Designing an antibody against a DUF4926 domain-containing protein

The target is a DUF4926 domain-containing protein from Sphingobacteriia: MDELVDKVVMVHPNLTQDPANRQGQTGSITNVVHENDEVFVRFDDNNIGLYSSDALFLLKPASLILESLRSAIYGIDYLDSKDIVGILDVYALQASGQIKEALKLAIRNETVRIASIVFVDDWIDRGYTDEQDRGQSPNIGR

The starting antibody Fv, with heavy (H:) and light (L:) chains each numbered sequentially and target residues left unprefixed, is: VH: EVQLLESGGGLVQPGGSLRLSCAASGFPIRNFQGNWVRQAPGKGLEWVSSIKRRTGKTYYADSVKGRFTISRDNSKNTLYLQMNSLRAEDTAVYYCAGKIKFEVRPVWGQGTTVTVSS VL: DIQMTQSPSSLSASVGDRVTITCRSSQRILLALNWYQQKPGKAPKLLIFVASNLNSGVPSRFRGSGSETDFTLTISGLQPEDSATYYCQQSYSLPFTFGGGTKVEIK

Co-folded model of the target and the binder:
């Protein structure tokens, strides 16, 4: 079974064409058809939308979210205190199983977004494991 | 504004070769999950080949595998189908079709005609 | 390979009629089905994508429905310009496959 099934995702908030009209909403992946880049998402009302994988976000693995904080501690990247708190809040929500809340928080701030979210197509292409991929962050602009 | 325009069709003898082009306008070809679909005279539609948007991985119908090659050139914003060892049964209108990044709605070109006869 | 069985192969109907075309897949394809209209000498025109979503510029008399294996295209209030061949197409797995077509003629 595909490892993406049951993952919580957010629909890209700026889609110009979404027949299900779910921009910015969260749901759970039910099926993935890799050959045609089709991702089926169930929403809270049990309706199903179909999306290409680049139209969806999910959270990075927790270890990669924390890597951004390690870089700031060692002085590699500057993160102000607001950004550090934001990244920690996303991490804590993820750790407590509040994935939808974590996604909603993460998109509010560009720095937190870069640290914590990836597009589903990037996740698929990289075979996302904690040690092997530092992940590119979503570009929400079109 | 989004358009796909096929070209390169023509009359060719069995065993010959042709290269079809599909020029994209209104979007970069690197954002396109591309397909070739063909239709023989008086027949239905048949998928021929696909190329994945990000990885560039290619797929072929069994009837053309080993003879046809799909490719794209981002600098020319064009999708290609190289057709070798052509047979009479390859005679068809060839359409370029596919999905652009972020979208699940397919777009289609107008087609180019390939006739394979001696 | 997923076989798409389309019926009827042809039909003849009067202006104003309700026309129903069915498409059945040999395997579950969820919602991954498109409907096309094709007139002689022209490229296929997308009518419906993702089983039930009307493409821009397509009249509201066209409706797609169904899921999994059984799909229907309905034309409510048939018009003279609807004379064409209609194809369903699954986009679930390679090779992508099309139904055999339904030729719709106006009496």
């Amino acid at each position: 079974m595909d490892e993406l099934v049951d993952k919580v995702v957010m629909v890209h908030p700026n889609l110009t064409q979404d027949p299900a009209n779910r921009q910015g909403q969260t749901g759970s992946i039910t099926n993935v058809v890799h050959e045609n880049d089709e991702v089926f998402v169930r929403f809270d009302d049990n309706n199903i939308g179909l999306y290409s994988s680049d139209a969806l976000f999910l959270l990075k693995p927790a270890s990669l979210i924390l890597e951004s904080l390690r870089s700031a501690i060692y002085g590699i990247d500057y993160l102000d205190s607001k950004d550090i708190v934001g990244i920690l809040d996303v991490y804590a929500l993820q750790a407590s199983g509040q994935i939808k809340e974590a996604l909603k928080l993460a998109i509010r701030n560009e720095t937190v977004r870069i640290a914590s979210i990836v597009f589903v197509d990037d996740w698929i292409d990289r075979g996302y494991t904690d040690e092997q991929d530092r992940g590119q962050s979503p570009n929400i602009g079109r | 504004e989004v358009q796909l325009l096929e070209s390169g069709g023509g009359l060719v003898q069995p065993g010959g070769s042709l290269r079809l082009s599909c020029a994209a306008s209104g979007f970069p070809i690197r954002n396109f999950q591309g397909n070739w679909v063909r239709q023989a005279p008086g027949k239905g539609l048949e998928w021929v080949s696909s190329i994945k948007r990000r990885t560039g991985k290619t797929y072929y119908a069994d009837s053309v595998k080993g003879r046809f090659t799909i490719s794209r050139d981002n600098s020319k914003n064009t999708l290609y189908l190289q057709m070798n060892s052509l047979r009479a049964e390859d005679t068809a209108v060839y359409y370029c079709a596919g999905k652009i990044k972020f979208e699940v709605r397919p777009v289609w070109g107008q087609g180019t005609t390939v006739t394979v006869s001696s | 390979d997923i076989q798409m069985t389309q019926s009827p192969s042809s039909l003849s109907a009067s202006v104003g009629d309700r026309v129903t075309i069915t498409c059945r897949s040999s395997q579950r394809i969820l919602l991954a089905l498109n409907w096309y209209q094709q007139k002689p000498g022209k490229a296929p025109k997308l009518l419906i994508f993702v089983a039930s979503n009307l493409n821009s510029g397509v009249p509201s008399r066209f409706r797609g429905s169904g899921s999994e294996t059984d799909f229907t295209l309905t034309i409510s209030g048939l018009q003279p310009e609807d004379s064409a061949t209609y194809y369903c197409q699954q986009s679930y797995s390679l090779p992508f496959t099309f139904g055999g077509g339904t030729k719709v003629e106006i009496k």

All structures and binding outcomes here are computed, not measured.

How do L:S91->R and L:F96->L, both in CDR-L3, change affinity for the target?

Prediction: They probably leave it unchanged. L:R91 replaces serine's hydrogen bond to E38 with a salt bridge, but L:L96 only grazes N36, where phenylalanine packed, and H:Q33 loses its hydrogen bond to N36. Gains and losses may cancel. The starting design remains the incumbent, the best so far.

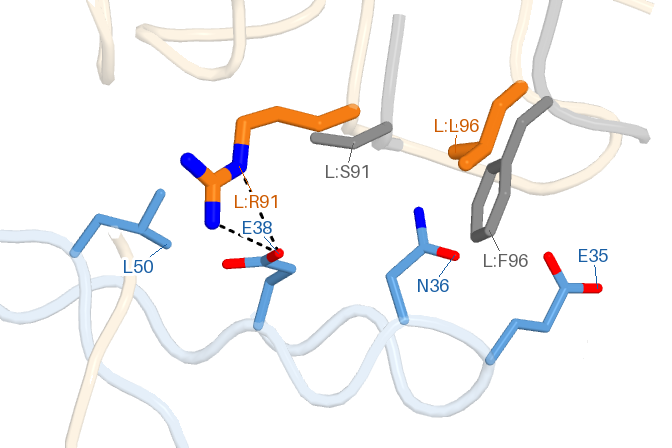
L:S91->R and L:F96->L near target N36 and E38, with old side chains gray, new ones orange and target residues blue. Throughout, dashed lines are the polar contacts of just the one model drawn; the discussion ignores those that don't recur across predictions.

Do H:F102->R in CDR-H3 and L:Y92->M in CDR-L3 leave the target bound more firmly than the incumbent does?

Prediction: Yes, more firmly. H:R102 keeps phenylalanine's contacts with L15 and D54, reaches F119, and adds hydrogen bonds to H12 and the target backbone. Flexible L:M92 touches F40 as well as V33. Either could be responsible, and both are carried forward.

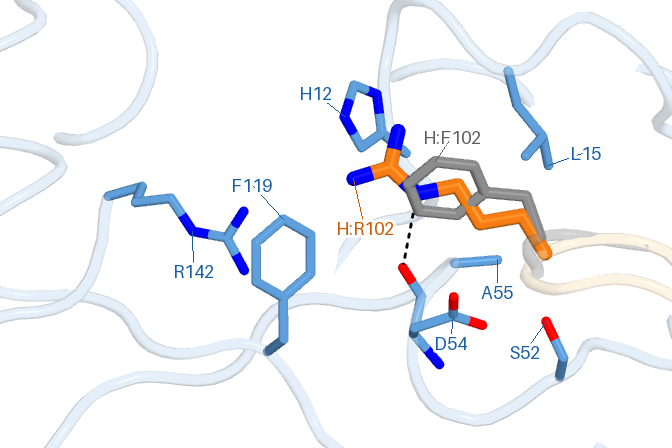
H:F102->R near target H12, L15, D54 and F119.

What does H:R102->L do to complex formation?

Prediction: It leaves it about the same. Leucine gives up the H12 hydrogen bond and the F119 contact, but rests against L15, D54 and A55, and its backbone still bonds to D54. Packing and the backbone bond seem to matter more here than charge. The incumbent keeps arginine.

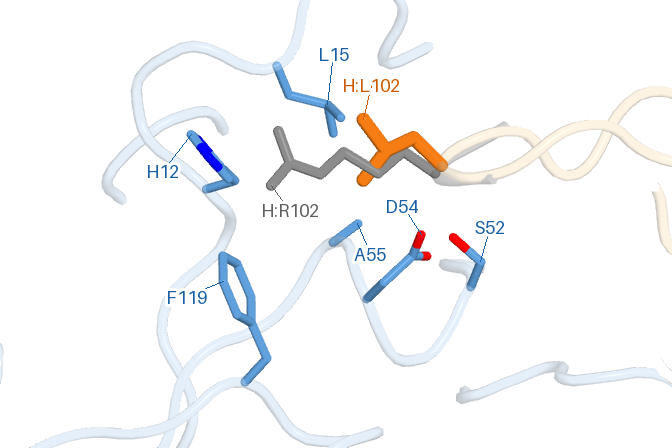
H:R102->L near target H12, L15, D54 and A55.

Which direction does affinity move with L:M92->L?

Prediction: Downward. Both side chains lie against V33 and F40, so the local contacts offer little explanation. Elsewhere, H:Y59 leaves E35 while L:L94 gains a backbone bond to it. Unbranched methionine may simply fit this hydrophobic patch better, and it stays.

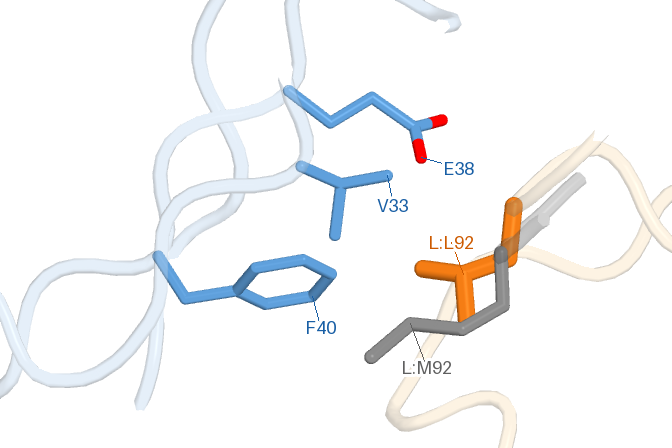
L:M92->L near target V33 and F40.

Does H:R53->K, in CDR-H2, raise, lower or preserve binding?

Prediction: It raises it greatly. Arginine forms salt bridges with D37 and D121, whereas lysine pairs with D37 and D54 and also packs against D37. H:Q33 regains contact with N36. Since the charge is unchanged, the slimmer side chain probably sits better among these aspartates. This mutant becomes the incumbent.

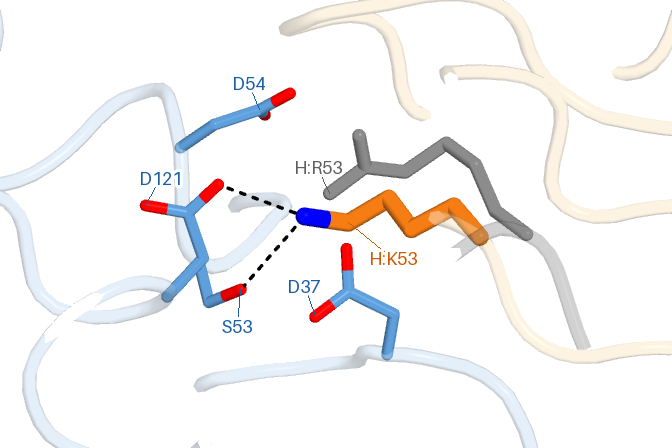
H:R53->K near target D37, D54 and D121.

If we swap in H:V104->I in CDR-H3 and L:A32->D in CDR-L1, does the binder hold on any differently?

Prediction: Yes, it holds far less well. Isoleucine keeps L50 and Y51 but loses valine's P19 contact and backbone bond to Q17. Aspartate puts a negative charge beside E38, which alanine merely brushed, and L:S91 loses its hydrogen bond to E38. Repulsion is a plausible cause, though either mutation could contribute. Neither is kept.

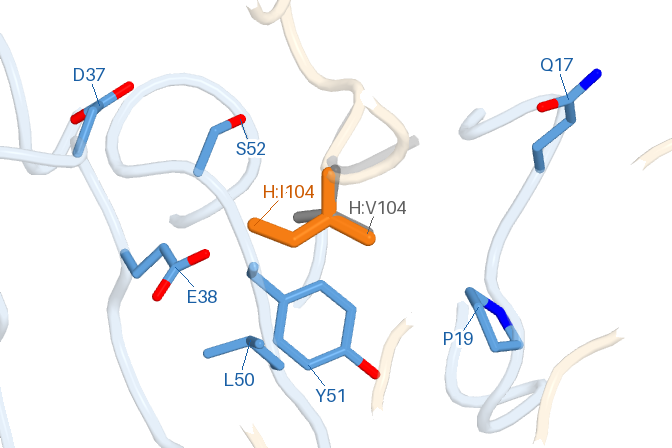
H:V104->I near target Q17, P19, L50 and Y51.

How do H:R102->Y and H:E103->R change affinity?

Prediction: They probably lower it sharply. Tyrosine still packs on L15, D54 and A55, but loses the hydrogen bond to H12 and the contact with F119. H:R103 scarcely reaches Q17, which glutamate both touched and hydrogen-bonded. Because leucine is tolerated at H:102, losing the grip on Q17 is a reasonable suspect, although tyrosine's bulk may also count. Both are dropped.

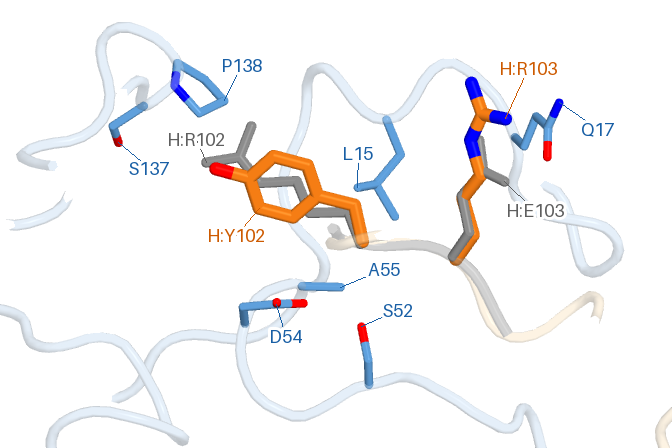
H:R102->Y and H:E103->R near target L15, Q17, D54 and A55.

Does H:R54->K, in CDR-H2, hold the target more firmly than the incumbent does?

Prediction: No, just as firmly. Lysine makes the same salt bridges to D121, D122 and D125, and avoids arginine's close approach to the positive R142. This acidic cluster appears content with either cation. The incumbent stands.

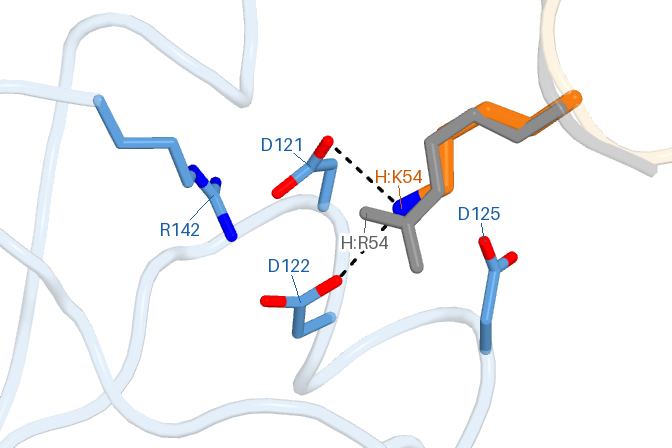
H:R54->K near target D121, D122, D125 and R142.

What is the effect of L:A32->V on complex formation?

Prediction: Complex formation is strongly disfavoured. Valine presses on E38 and F40, which alanine hardly meets. Meanwhile, H:K53 stops packing on D37, and both H:Q33 and H:Y59 lose contacts with E35. The added bulk probably shifts the interface, so more local contact need not mean a better fit. Alanine stays.

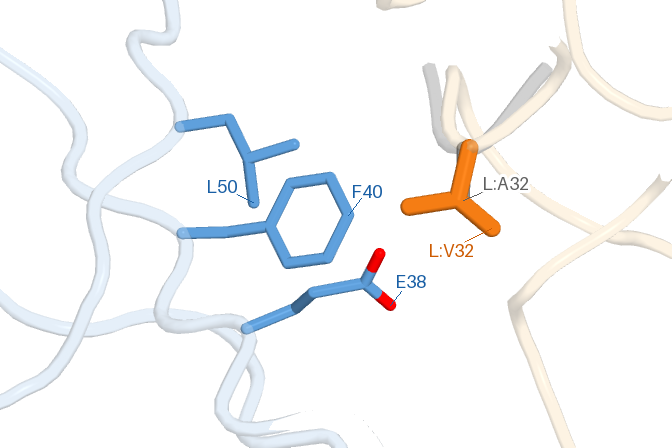
L:A32->V near target E38 and F40.

Which way does affinity move with H:G34->A in CDR-H1 and H:R102->M?

Prediction: Nowhere; it stays about level. H:34 has no lasting contact with the target in either form. Methionine gives up arginine's side-chain hydrogen bonds yet covers H12, L15, D54 and F119 and retains the backbone bond to D54, again suggesting that charge is optional here. Neither mutation is adopted.

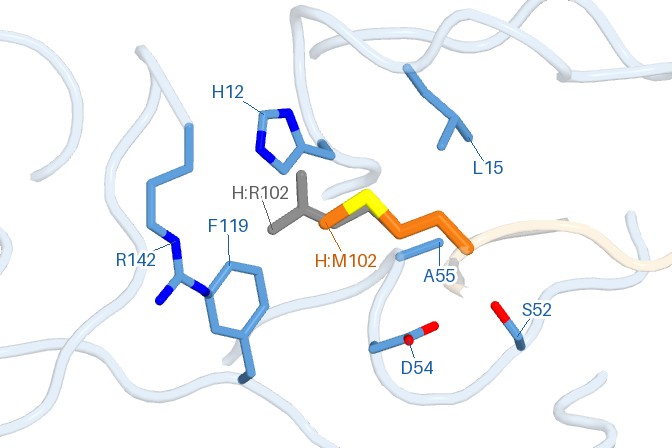
H:R102->M near target H12, L15, D54 and F119.

Does H:Q33->R, in CDR-H1, raise, lower or preserve binding?

Prediction: It lowers it greatly. Glutamine bonds to the backbone of E35 and rests on N36. Arginine loses both and leans on D37 without forming a salt bridge, while H:K53 loses its own packing there. The longer side chain may crowd that lysine, so even this acidic surface does not welcome every positive charge. Glutamine is retained.

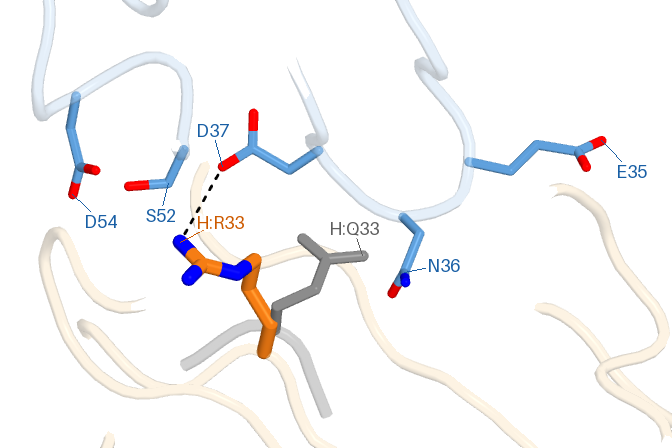
H:Q33->R near target E35, N36 and D37.

If we swap in L:F96->N, does the binder hold the target any differently?

Prediction: Not really; much as before. The short asparagine makes only glancing contact with N36, where the ring packed, and L:V50 picks up P19. The aromatic contact therefore looks dispensable. The incumbent is unchanged.

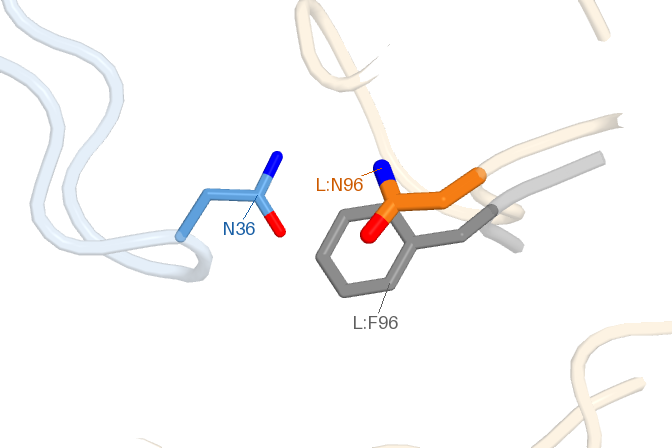
L:F96->N near target N36.

How do H:K52->L in CDR-H2 and H:K101->Y in CDR-H3 change affinity?

Prediction: They probably lower it. Leucine packs on E35 but cannot supply lysine's hydrogen bond to the backbone of H34. Tyrosine settles against D54, which H:K101 hardly touched. The new packing may not repay the lost bond and the removal of positive charge near an acidic surface. Both lysines stay.

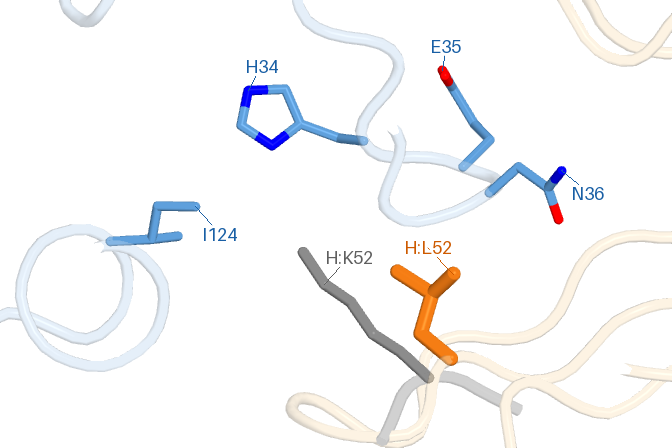
H:K52->L near target H34 and E35.

Do H:V104->I and L:L31->Q, the latter in CDR-L1, leave the target more firmly bound?

Prediction: No, far less firmly. Isoleucine retains P19, L50 and Y51 this time, but again lacks the backbone bond to Q17. Polar glutamine gives up leucine's hydrophobic packing on I48. Both mutants carrying H:I104 fare badly, which casts suspicion on it, but each includes another plausible cause. This pair is discarded.

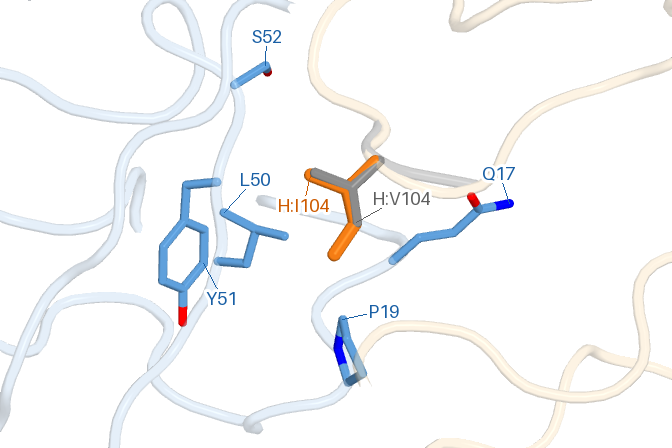
H:V104->I near target Q17, P19, L50 and Y51.

What do H:K99->N in CDR-H3 and L:L30->N in CDR-L1 do to complex formation?

Prediction: It is strongly disfavoured. Short, neutral H:N99 loses lysine's salt bridge to E38 and its hydrogen bond to the N36 backbone. L:N30 keeps F40 but lets go of N31. The lost charge pair seems the likelier cause, though the two effects cannot be separated. Neither is carried forward.

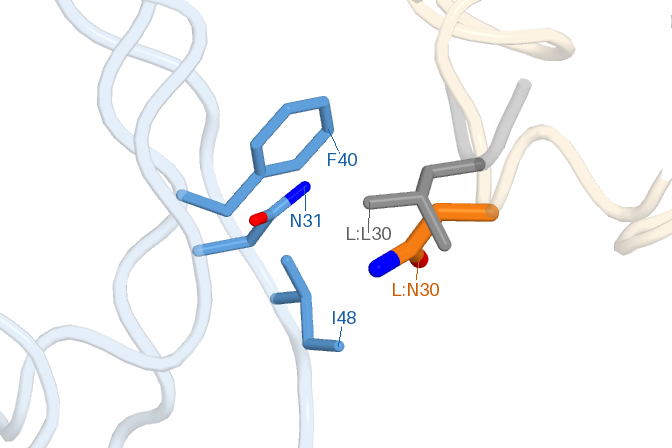
L:L30->N near target N31, F40 and I48.

In which direction does affinity move with L:L30->I and L:F96->Q?

Prediction: Upward. Isoleucine keeps N31 and F40 and adds I48, extending the hydrophobic contact. Glutamine replaces the ring's packing on N36 with a hydrogen bond, apparently reaching where the shorter asparagine could not. The pair shares the credit, and this mutant becomes the incumbent.

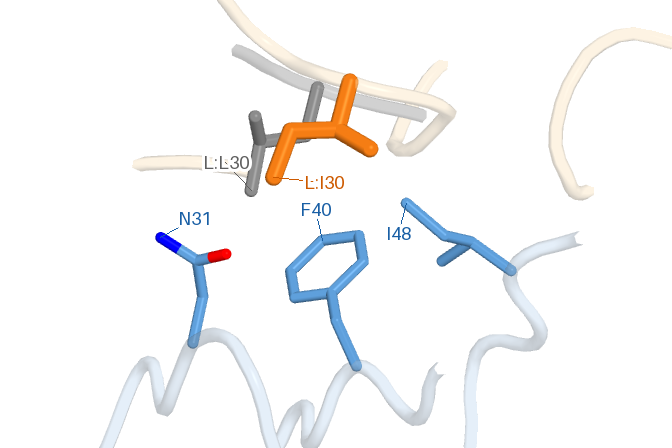
L:L30->I near target N31, F40 and I48.

Does H:K53->R raise, lower or preserve binding?

Prediction: It lowers it. In this background both residues form salt bridges with D37, D54 and D121. Arginine adds a hydrogen bond to S53 and packs on D54, but gives up packing on D37, while H:V104 loses P19. As in the earlier exchange, lysine's shape seems to suit the site better, and it stays.

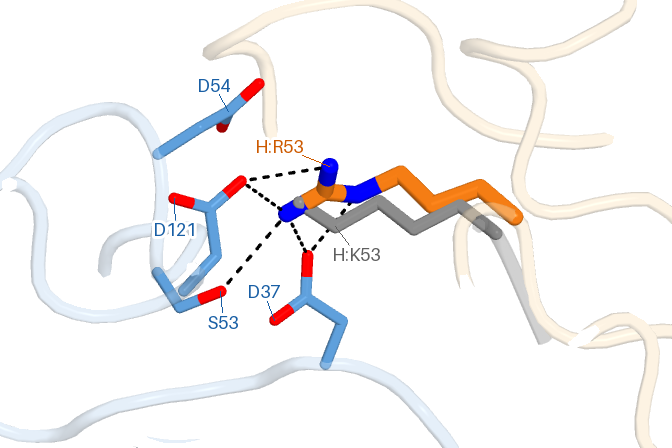
H:K53->R near target D37, S53, D54 and D121.

The best design overall carries H:R53->K, H:F102->R, L:L30->I, L:Y92->M and L:F96->Q, and is predicted to bind far better than the starting antibody, with a confidently modelled interface: VH: EVQLLESGGGLVQPGGSLRLSCAASGFPIRNFQGNWVRQAPGKGLEWVSSIKKRTGKTYYADSVKGRFTISRDNSKNTLYLQMNSLRAEDTAVYYCAGKIKREVRPVWGQGTTVTVSS VL: DIQMTQSPSSLSASVGDRVTITCRSSQRIILALNWYQQKPGKAPKLLIFVASNLNSGVPSRFRGSGSETDFTLTISGLQPEDSATYYCQQSMSLPQTFGGGTKVEIK

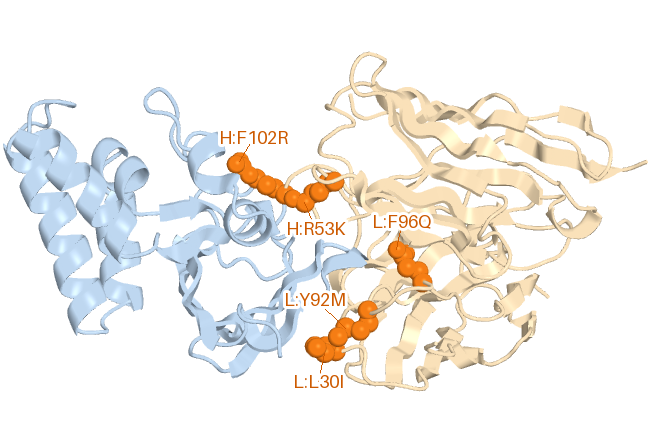
The final complex, with the target pale blue, the binder pale orange and side chains that differ from the start as orange spheres.

What does this target want from a binder? The predictions favour well-placed positive charges against its acidic residues. The clearest preference is lysine over arginine at H:53, among D37, D54 and D121. Either serves at H:54, facing D121, D122 and D125. H:K99 at E38 and H:K52 at the H34 backbone look worth keeping, though each was changed only alongside another residue.

Around E35 and N36, the predictions favour neutral hydrogen-bonding groups: glutamine at H:33 and, less certainly, at L:96. H:102 accepts arginine, leucine or methionine lying against L15 and D54, while H:E103 and H:V104 hold Q17, with the valine also covering P19, L50 and Y51. The patch formed by V33, F40 and I48 suits hydrophobic side chains at L:30, L:31 and L:92, with methionine preferred to leucine at L:92.

The predictions argue against arginine at H:33 and extra bulk at L:32. On the weaker evidence of paired mutations, they also discourage negative charge beside E38, polar replacements at L:30 and L:31, and changes that loosen the hold on Q17.